# Designing a minibinder against a DUF1330 protein

The target is a DUF1330 domain-containing protein from Polyangia, and the sequence shown may be one domain of it.

Target sequence: MGAEGRQHVLLVGLQVTDEASYARYRAGMMPILLSHGGAFGHDFVVARVLKGDERINRVFTLLFPDRAARERFFADPQYRAVRAELFEPAVAATFILGELEATAG

The starting binder has 75 residues: MSEELTEKQRRILQKVSRSAAEKLKEQVRELKEGGNFSEEEKREKYRQIRQYLEFILEFGDEEAVEEVLEFLAEN

Backbone model:
Amino acid sequence: MGAEGRQHVLLVGLQVTDEASYARYRAGMMPILLSHGGAFGHDFVVARVLKGDERINRVFTLLFPDRAARERFFADPQYRAVRAELFEPAVAATFILGELEATAG
Amino acid sequence: MSEELTEKQRRILQKVSRSAAEKLKEQVRELKEGGNFSEEEKREKYRQIRQYLEFILEFGDEEAVEEVLEFLAEN
């Protein structure tokens, strides 16, 4: 799936509080993400919040072929199990969760 | 403290490994028996196969690991 096949972009901003559990979450969710045609786009550790909620320490994008693929990924029972056991203990809050659209060009 | 998976976490990741093994086999079969892929499409499929394999080798149970390795040796 090339870049043009992933036009649905989800922006995420988190407060990660358990780095080990979060790393395992990322490992466990990756094959599930791939199976739905998804990928990570940009992926950042936040060095400092200049404006906004100072608790945000991770910001990244998830790329999907379309909204339906994103919805199937998040509804996937295996993903939900990985999320419950590895994401929930690692992440105190989700501060940004939004769909992005490309501008013309 | 980077460390041990709980038994529940291990079980969950082993189930994910089984699903990843099926996806890996699907991708390999498509490359070997499938039709007209561009060079870019082939590189993407190899990248996905490697990602599935790396996950299976790290988190799969012994049976899943043996199955995937035998499959790759035959294909």

The target's site consists mainly of two helical stretches, Ala23 to Ser35 and Gln78 to Leu86, along with loop residues near its N-terminus. All structures and binding outcomes here are computed, not measured. Each round makes replacements in the reference, meaning the best design so far.

## Round 1

Q: Should I expect M1L and Q48N to boost binding?

A: Yes, a boost is predicted. In the binder's opening loop, Met1 grazes the target's Ala20, while Leu1 grazes Arg24 instead. In the binder's second helix, shortening Gln48 to asparagine keeps a faint contact with the target's Leu34 and drops one with Arg6. Such slight contacts do not explain the gain. Both replacements enter the reference.

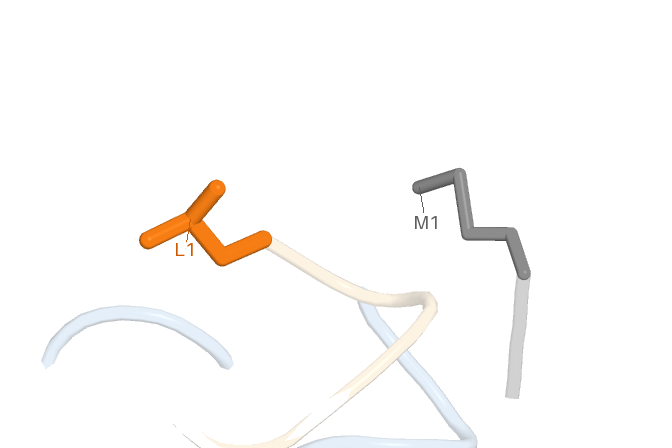
M1L with the old binder laid onto the new pose; close-ups show old side chains in gray, new ones in orange and target residues in blue, though none is near enough to draw here. Only one of the repeated predictions is pictured each time, with dashes for its possible hydrogen bonds; some don't hold up in repeat predictions, and the text doesn't count them.

## Round 2

Q: How does a variant with E41Y and E44H compare with the reference?

A: It probably matches the reference, which stays unchanged. Position 41, in the binder's second helix, only brushes the target's Met1 as either residue. Glu44 forms a salt bridge with the target's Arg6 and contacts its Met1, whereas His44 finds no steady partner. The salt bridge therefore seems dispensable, although new packing of binder Leu1 on target Arg24 may compensate.

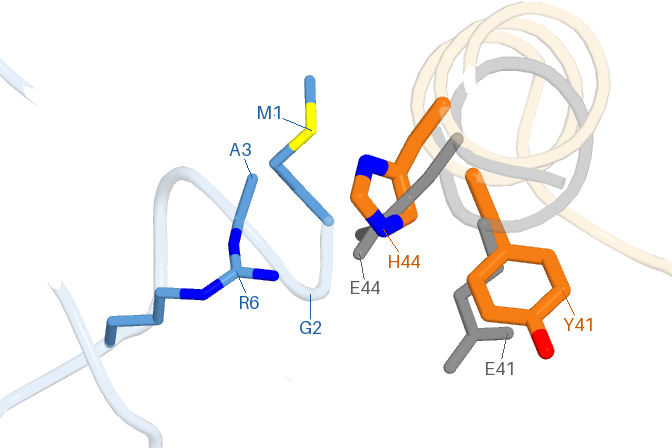
E44H and E41Y with the target's Met1, Gly2, Ala3 and Arg6.

## Round 3

Q: Does the variant with K8E, A20P and Y52L lose affinity for the target?

A: Yes, a large loss is predicted, and no reliable pose emerges. The binder's Lys8 pairs with the target's Glu85, which a glutamate would likely repel. Proline at position 20 could disrupt the binder's first helix, and Leu52 lacks the ring that Tyr52 rests on the target's Pro31 and Leu34. Any of the three could be responsible.

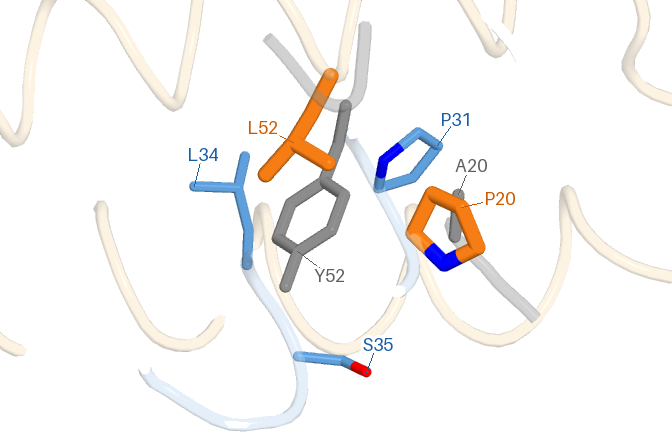
Y52L and A20P with the target's Pro31, Leu34 and Ser35.

## Round 4

Q: If L5V, V16S and Y52Q were adopted, would they be worth keeping?

A: No, predicted binding declines. The binder's Val5 still lies against the target's Arg24, as Leu5 does. Its Val16 packs on the target's Pro31, Ile32 and Gln78, but Ser16 turns to Gly28 and hydrogen-bonds to that backbone. Binder Gln52 only skims the target's Pro31 and Leu34. Despite some new packing nearby, putting polar groups on this largely hydrophobic patch is a plausible cause.

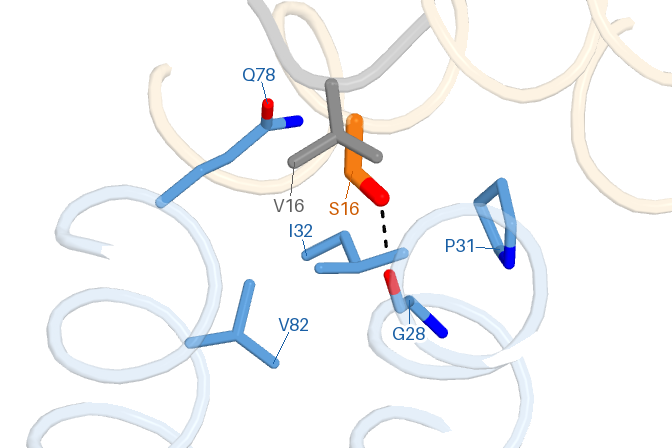
V16S with the target's Gly28, Pro31, Ile32, Gln78 and Val82.

## Round 5

Q: Do E4G, I12L and K15S leave the binder's affinity intact?

A: Predicted affinity actually increases. In the binder's first helix, Leu12 covers the same target residues as Ile12: Ala81, Val82 and Glu85. Ser15 keeps Lys15's backbone hydrogen bond with the target's Gln78 and adds a further bond to it. In the binder's loop, Gly4 remains marginal like Glu4, while Leu1 now packs on the target's Arg24.

The extra hydrogen bond may help, as may leucine's greater preference for helices, but no single replacement can be credited. All three join the reference.

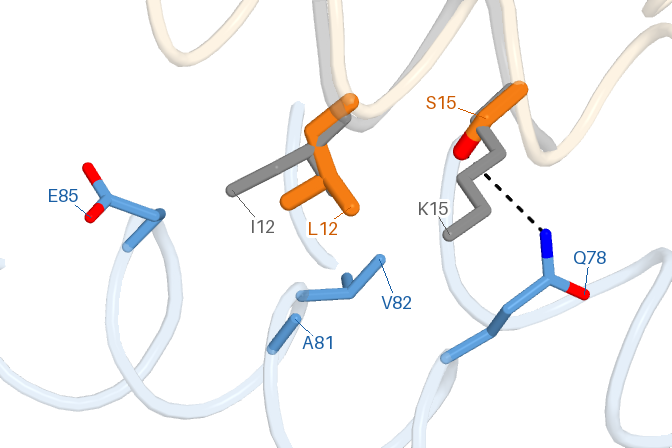
I12L and K15S with the target's Gln78, Ala81, Val82 and Glu85.

## Round 6

Q: What is the verdict on L1F, L12P and E44D: tighter, looser or the same binding?

A: Much looser, by prediction. The binder's Pro12 keeps Leu12's neighbors, but proline cannot donate a backbone hydrogen bond and may distort the helix. Consistent with that, binder Val16 leaves the target's Gln78. Binder Phe1 loses its packing on target Arg24, and Asp44 trades the Arg6 salt bridge for backbone hydrogen bonds to the target's Met1 and Gly2.

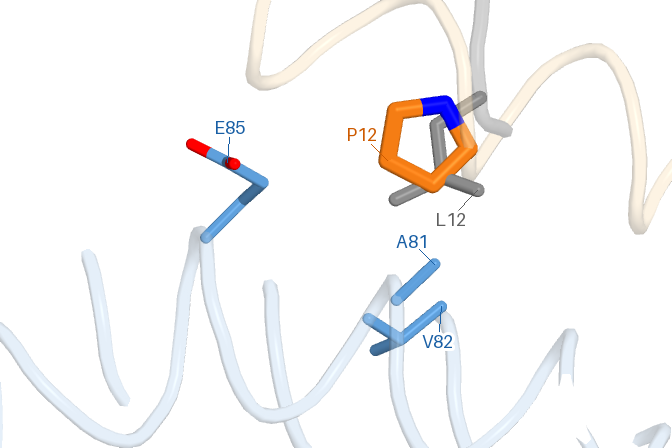
L12P with the target's Ala81, Val82 and Glu85.

## Round 7

Q: Should I expect L1R, L13I and F59W to boost binding?

A: No, expect a steep decline. The binder's Arg1 loses Leu1's hold on the target's Ala23 and Arg24, perhaps through repulsion between the arginines. Binder Ile13, branched close to its backbone, only grazes the target's Leu86, where Leu13 packs. The larger Trp59 reaches the target's Arg24 as well as Ala27, but that added contact does not rescue the combination.

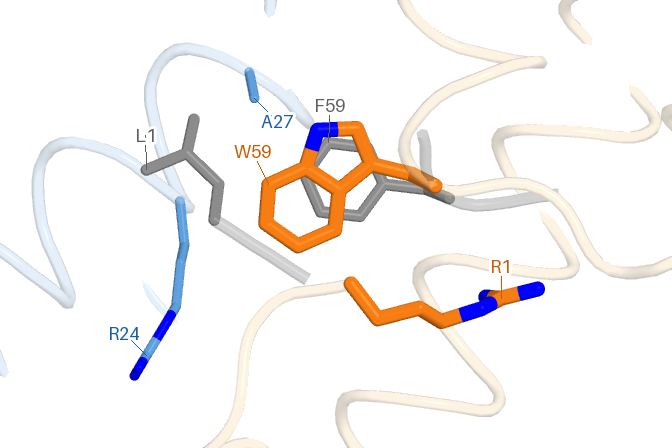
L1R and F59W with the target's Arg24 and Ala27, the old binder laid onto the new pose.

## Round 8

Q: How does a variant with L1F, L12M and S19N compare with the reference?

A: It probably underperforms the reference. The binder's Met12 extends to the target's Leu86, but binder Leu13 loses that same partner and Val16 loses Pro31. Phe1 has no stable contact this time, and Asn19 gives up Ser19's hydrogen bond to the target's Gln78. Methionine's longer reach appears to come with more lost than gained.

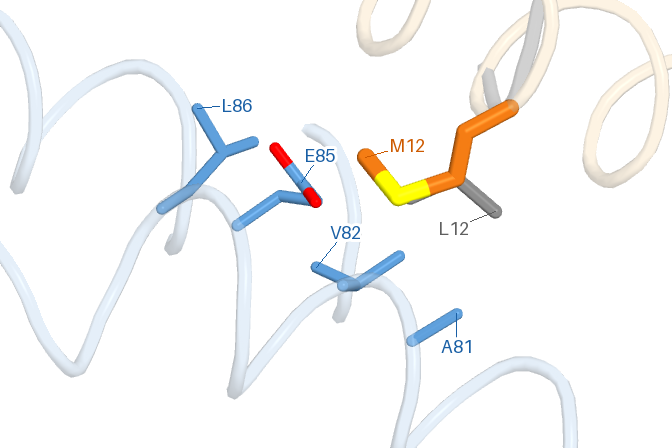
L12M with the target's Ala81, Val82, Glu85 and Leu86.

## Round 9

Q: Does the variant with L12F and E44Y lose affinity?

A: Yes, predicted affinity falls sharply, and the binder cannot be placed with confidence. Its Phe12 may be too bulky and rigid for the spot Leu12 occupies on the target's Ala81, Val82 and Glu85. Tyr44 cannot form the salt bridge to target Arg6, but round 2 tolerates that loss, so suspicion leans toward position 12.

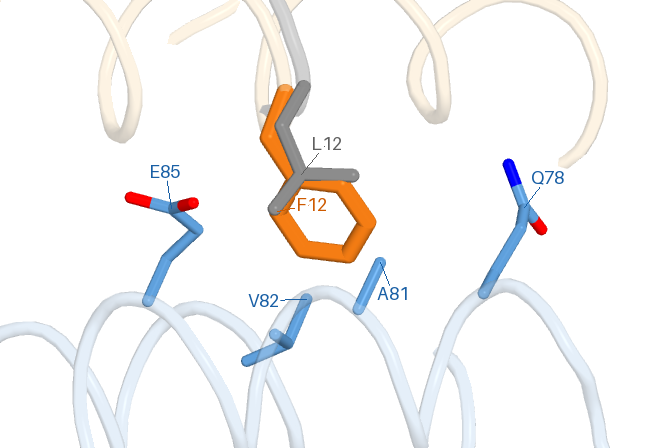
L12F with the target's Gln78, Ala81, Val82 and Glu85, the variant laid onto the earlier design's pose.

## Round 10

Q: If L12P and S19T were adopted, would they be worth keeping?

A: No, modelled binding weakens. The binder's Thr19 preserves Ser19's hydrogen bond to the target's Gln78, and Pro12 retains Leu12's partners. However, binder Gln9 loses its bond to the backbone of target Glu85. As in round 6, binder Val16 leaves target Gln78 and Tyr52 loses its bond to target Ser35. The repetition suggests that proline disturbs how the helices sit.

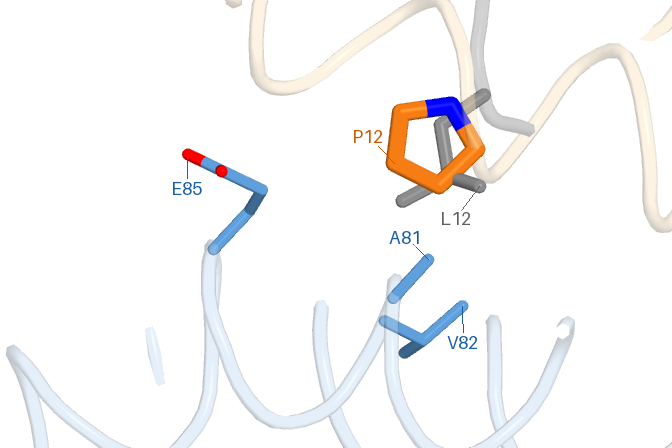
L12P with the target's Ala81, Val82 and Glu85.

## Round 11

Q: Do E40Q and F55I leave the binder's affinity intact?

A: No, computed affinity drops. The binder's Glu40 has only a faint contact with the target's Glu4 to lose. Its Phe55, in the second helix, spans the target's Ala27, Gly28 and Pro31, whereas Ile55 misses Gly28. Binder Val16 shifts to Gly28 and away from Pro31 and Ile32. A flat ring probably covers this stretch of small residues better than a branched chain.

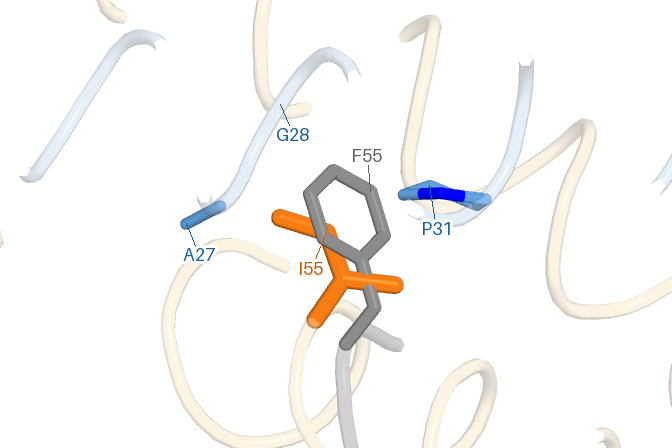
F55I with the target's Ala27, Gly28 and Pro31.

## Round 12

Q: What is the verdict on E3A and Y52F: tighter, looser or the same binding?

A: About the same, as predicted, so the reference stands. The binder's Ala3 keeps Glu3's hydrogen bond to the target's Arg24, since it involves the backbone. Binder Phe52 loses the bond to the backbone of target Ser35 but still rests on Pro31 and Leu34. The ring seems to matter more than the hydroxyl.

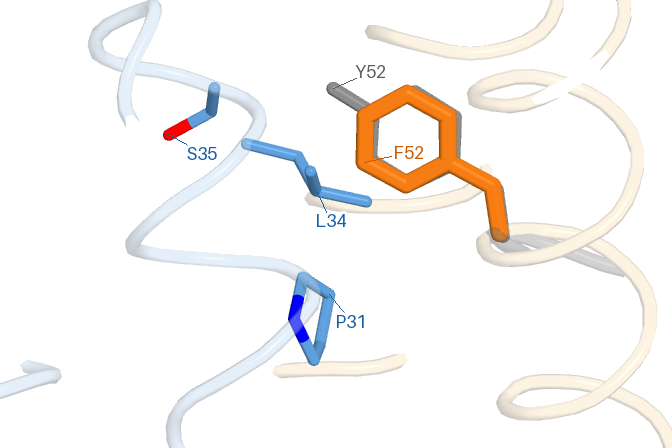
Y52F with the target's Pro31, Leu34 and Ser35.

## Round 13

Q: Should I expect R47Q and F59R to boost binding?

A: No, a large decline is expected. Binder position 47 has no lasting target contact as either residue. Arg59 abandons Phe59's packing on the target's Ala27 and brings a positive charge near Arg24, while binder Leu1 loses its packing on Ala23 and Arg24. As in round 7, an arginine near the target's own arginine may be at fault.

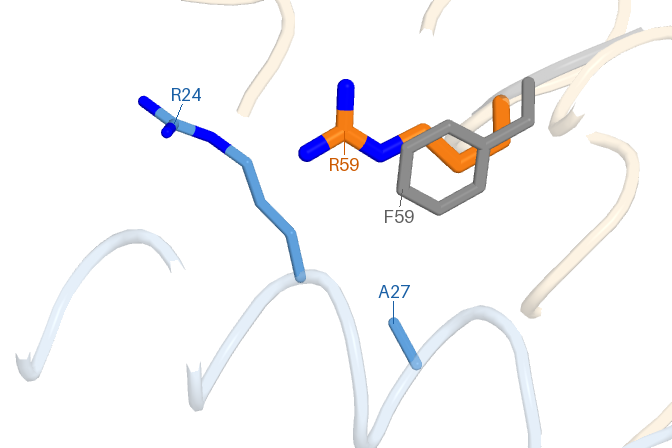
F59R with the target's Arg24 and Ala27.

## Round 14

Q: How does a variant with L5G, V16T and N48Y compare with the reference?

A: It probably falls far below the reference, and it yields no trustworthy pose. The binder's Gly5 has no side chain to lay on the target's Arg24. Thr16 resembles valine in shape but would bring a hydroxyl toward the target's nonpolar Pro31 and Ile32. Tyr48 adds bulk where Asn48 just reaches target Leu34. Their effects cannot be separated.

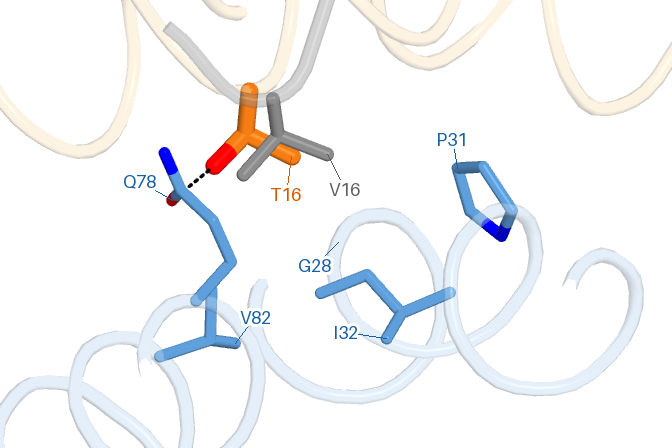
V16T with the target's Gly28, Pro31, Ile32, Gln78 and Val82.

## Round 15

Q: Does the variant with L12F and F55E lose affinity?

A: Yes, the predicted loss is large, with no dependable pose. As in round 9, the binder's Phe12 may crowd the target's Ala81, Val82 and Glu85. Binder Glu55 also puts a charge in place of the ring covering the target's Ala27, Gly28 and Pro31, where nothing would balance it.

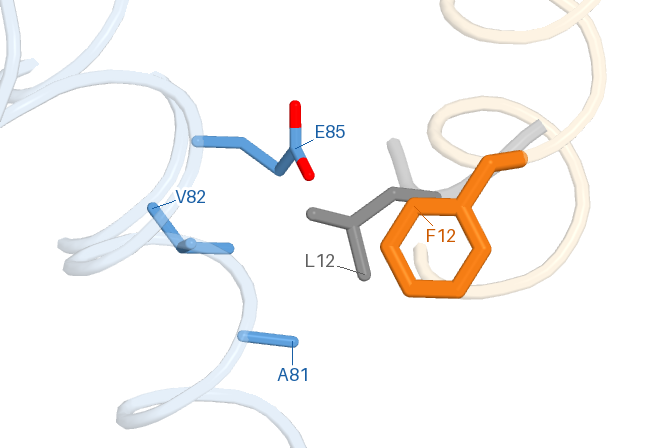
L12F with the target's Ala81, Val82 and Glu85, the variant laid onto the earlier design's pose.

## Round 16

Q: If L13Q and Y52F were adopted, would they be worth keeping?

A: No, predicted binding declines steeply. The binder's Phe52 behaves as in round 12, where it is tolerated, so L13Q is the likely cause. Binder Leu13 packs on the target's Leu86, while Gln13 instead hydrogen-bonds to the backbone of target Arg24. That bond appears to be a poor substitute for leucine meeting leucine.

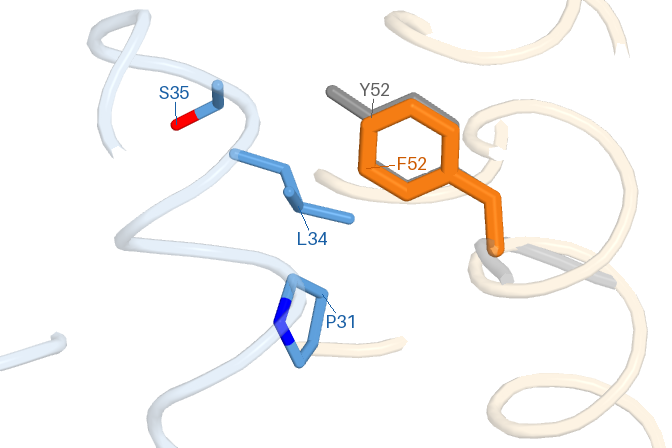
Y52F with the target's Pro31, Leu34 and Ser35.

## The resulting design

The best design comes from round 5 and carries M1L, E4G, I12L, K15S and Q48N. It is predicted to bind better than the start, with a confidently modelled interface.

Final sequence: LSEGLTEKQRRLLQSVSRSAAEKLKEQVRELKEGGNFSEEEKREKYRNIRQYLEFILEFGDEEAVEEVLEFLAEN

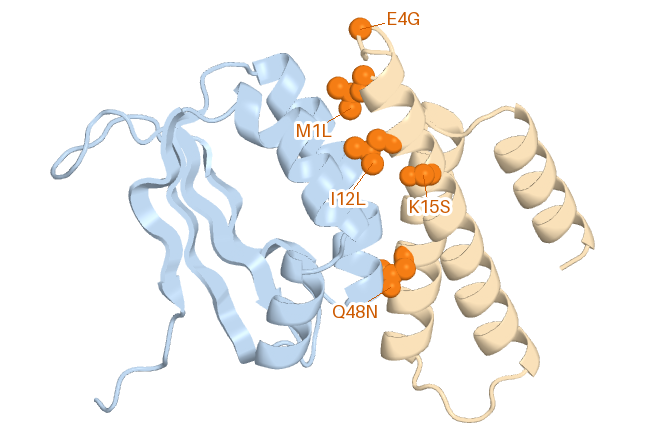
The whole final complex, with the target in pale blue, the binder in pale orange and side chains that differ from the start as orange spheres.

## What this target wants

These preferences are inferred from combined replacements. On the binder's first helix, the predictions favor medium-sized nonpolar side chains: Leu12 on the target's Ala81 and Val82, Leu13 on Leu86, and Val16 on Pro31 and Ile32. Beside them, binder Ser15 and Ser19 offer small hydrogen-bonding groups to the target's Gln78, and Lys8 pairs with Glu85.

On the second helix, they favor aromatic rings at 52, 55 and 59, covering the target from Ala27 to Leu34. Tyrosine or phenylalanine serves at 52, and the Glu44 salt bridge looks optional. In the binder's opening loop, Leu1 and Leu5 lie against the target's Arg24.

The predictions argue against proline in the first helix, phenylalanine at 12, polar or charged side chains at 13, 16 and 55, and arginine at 1 or 59.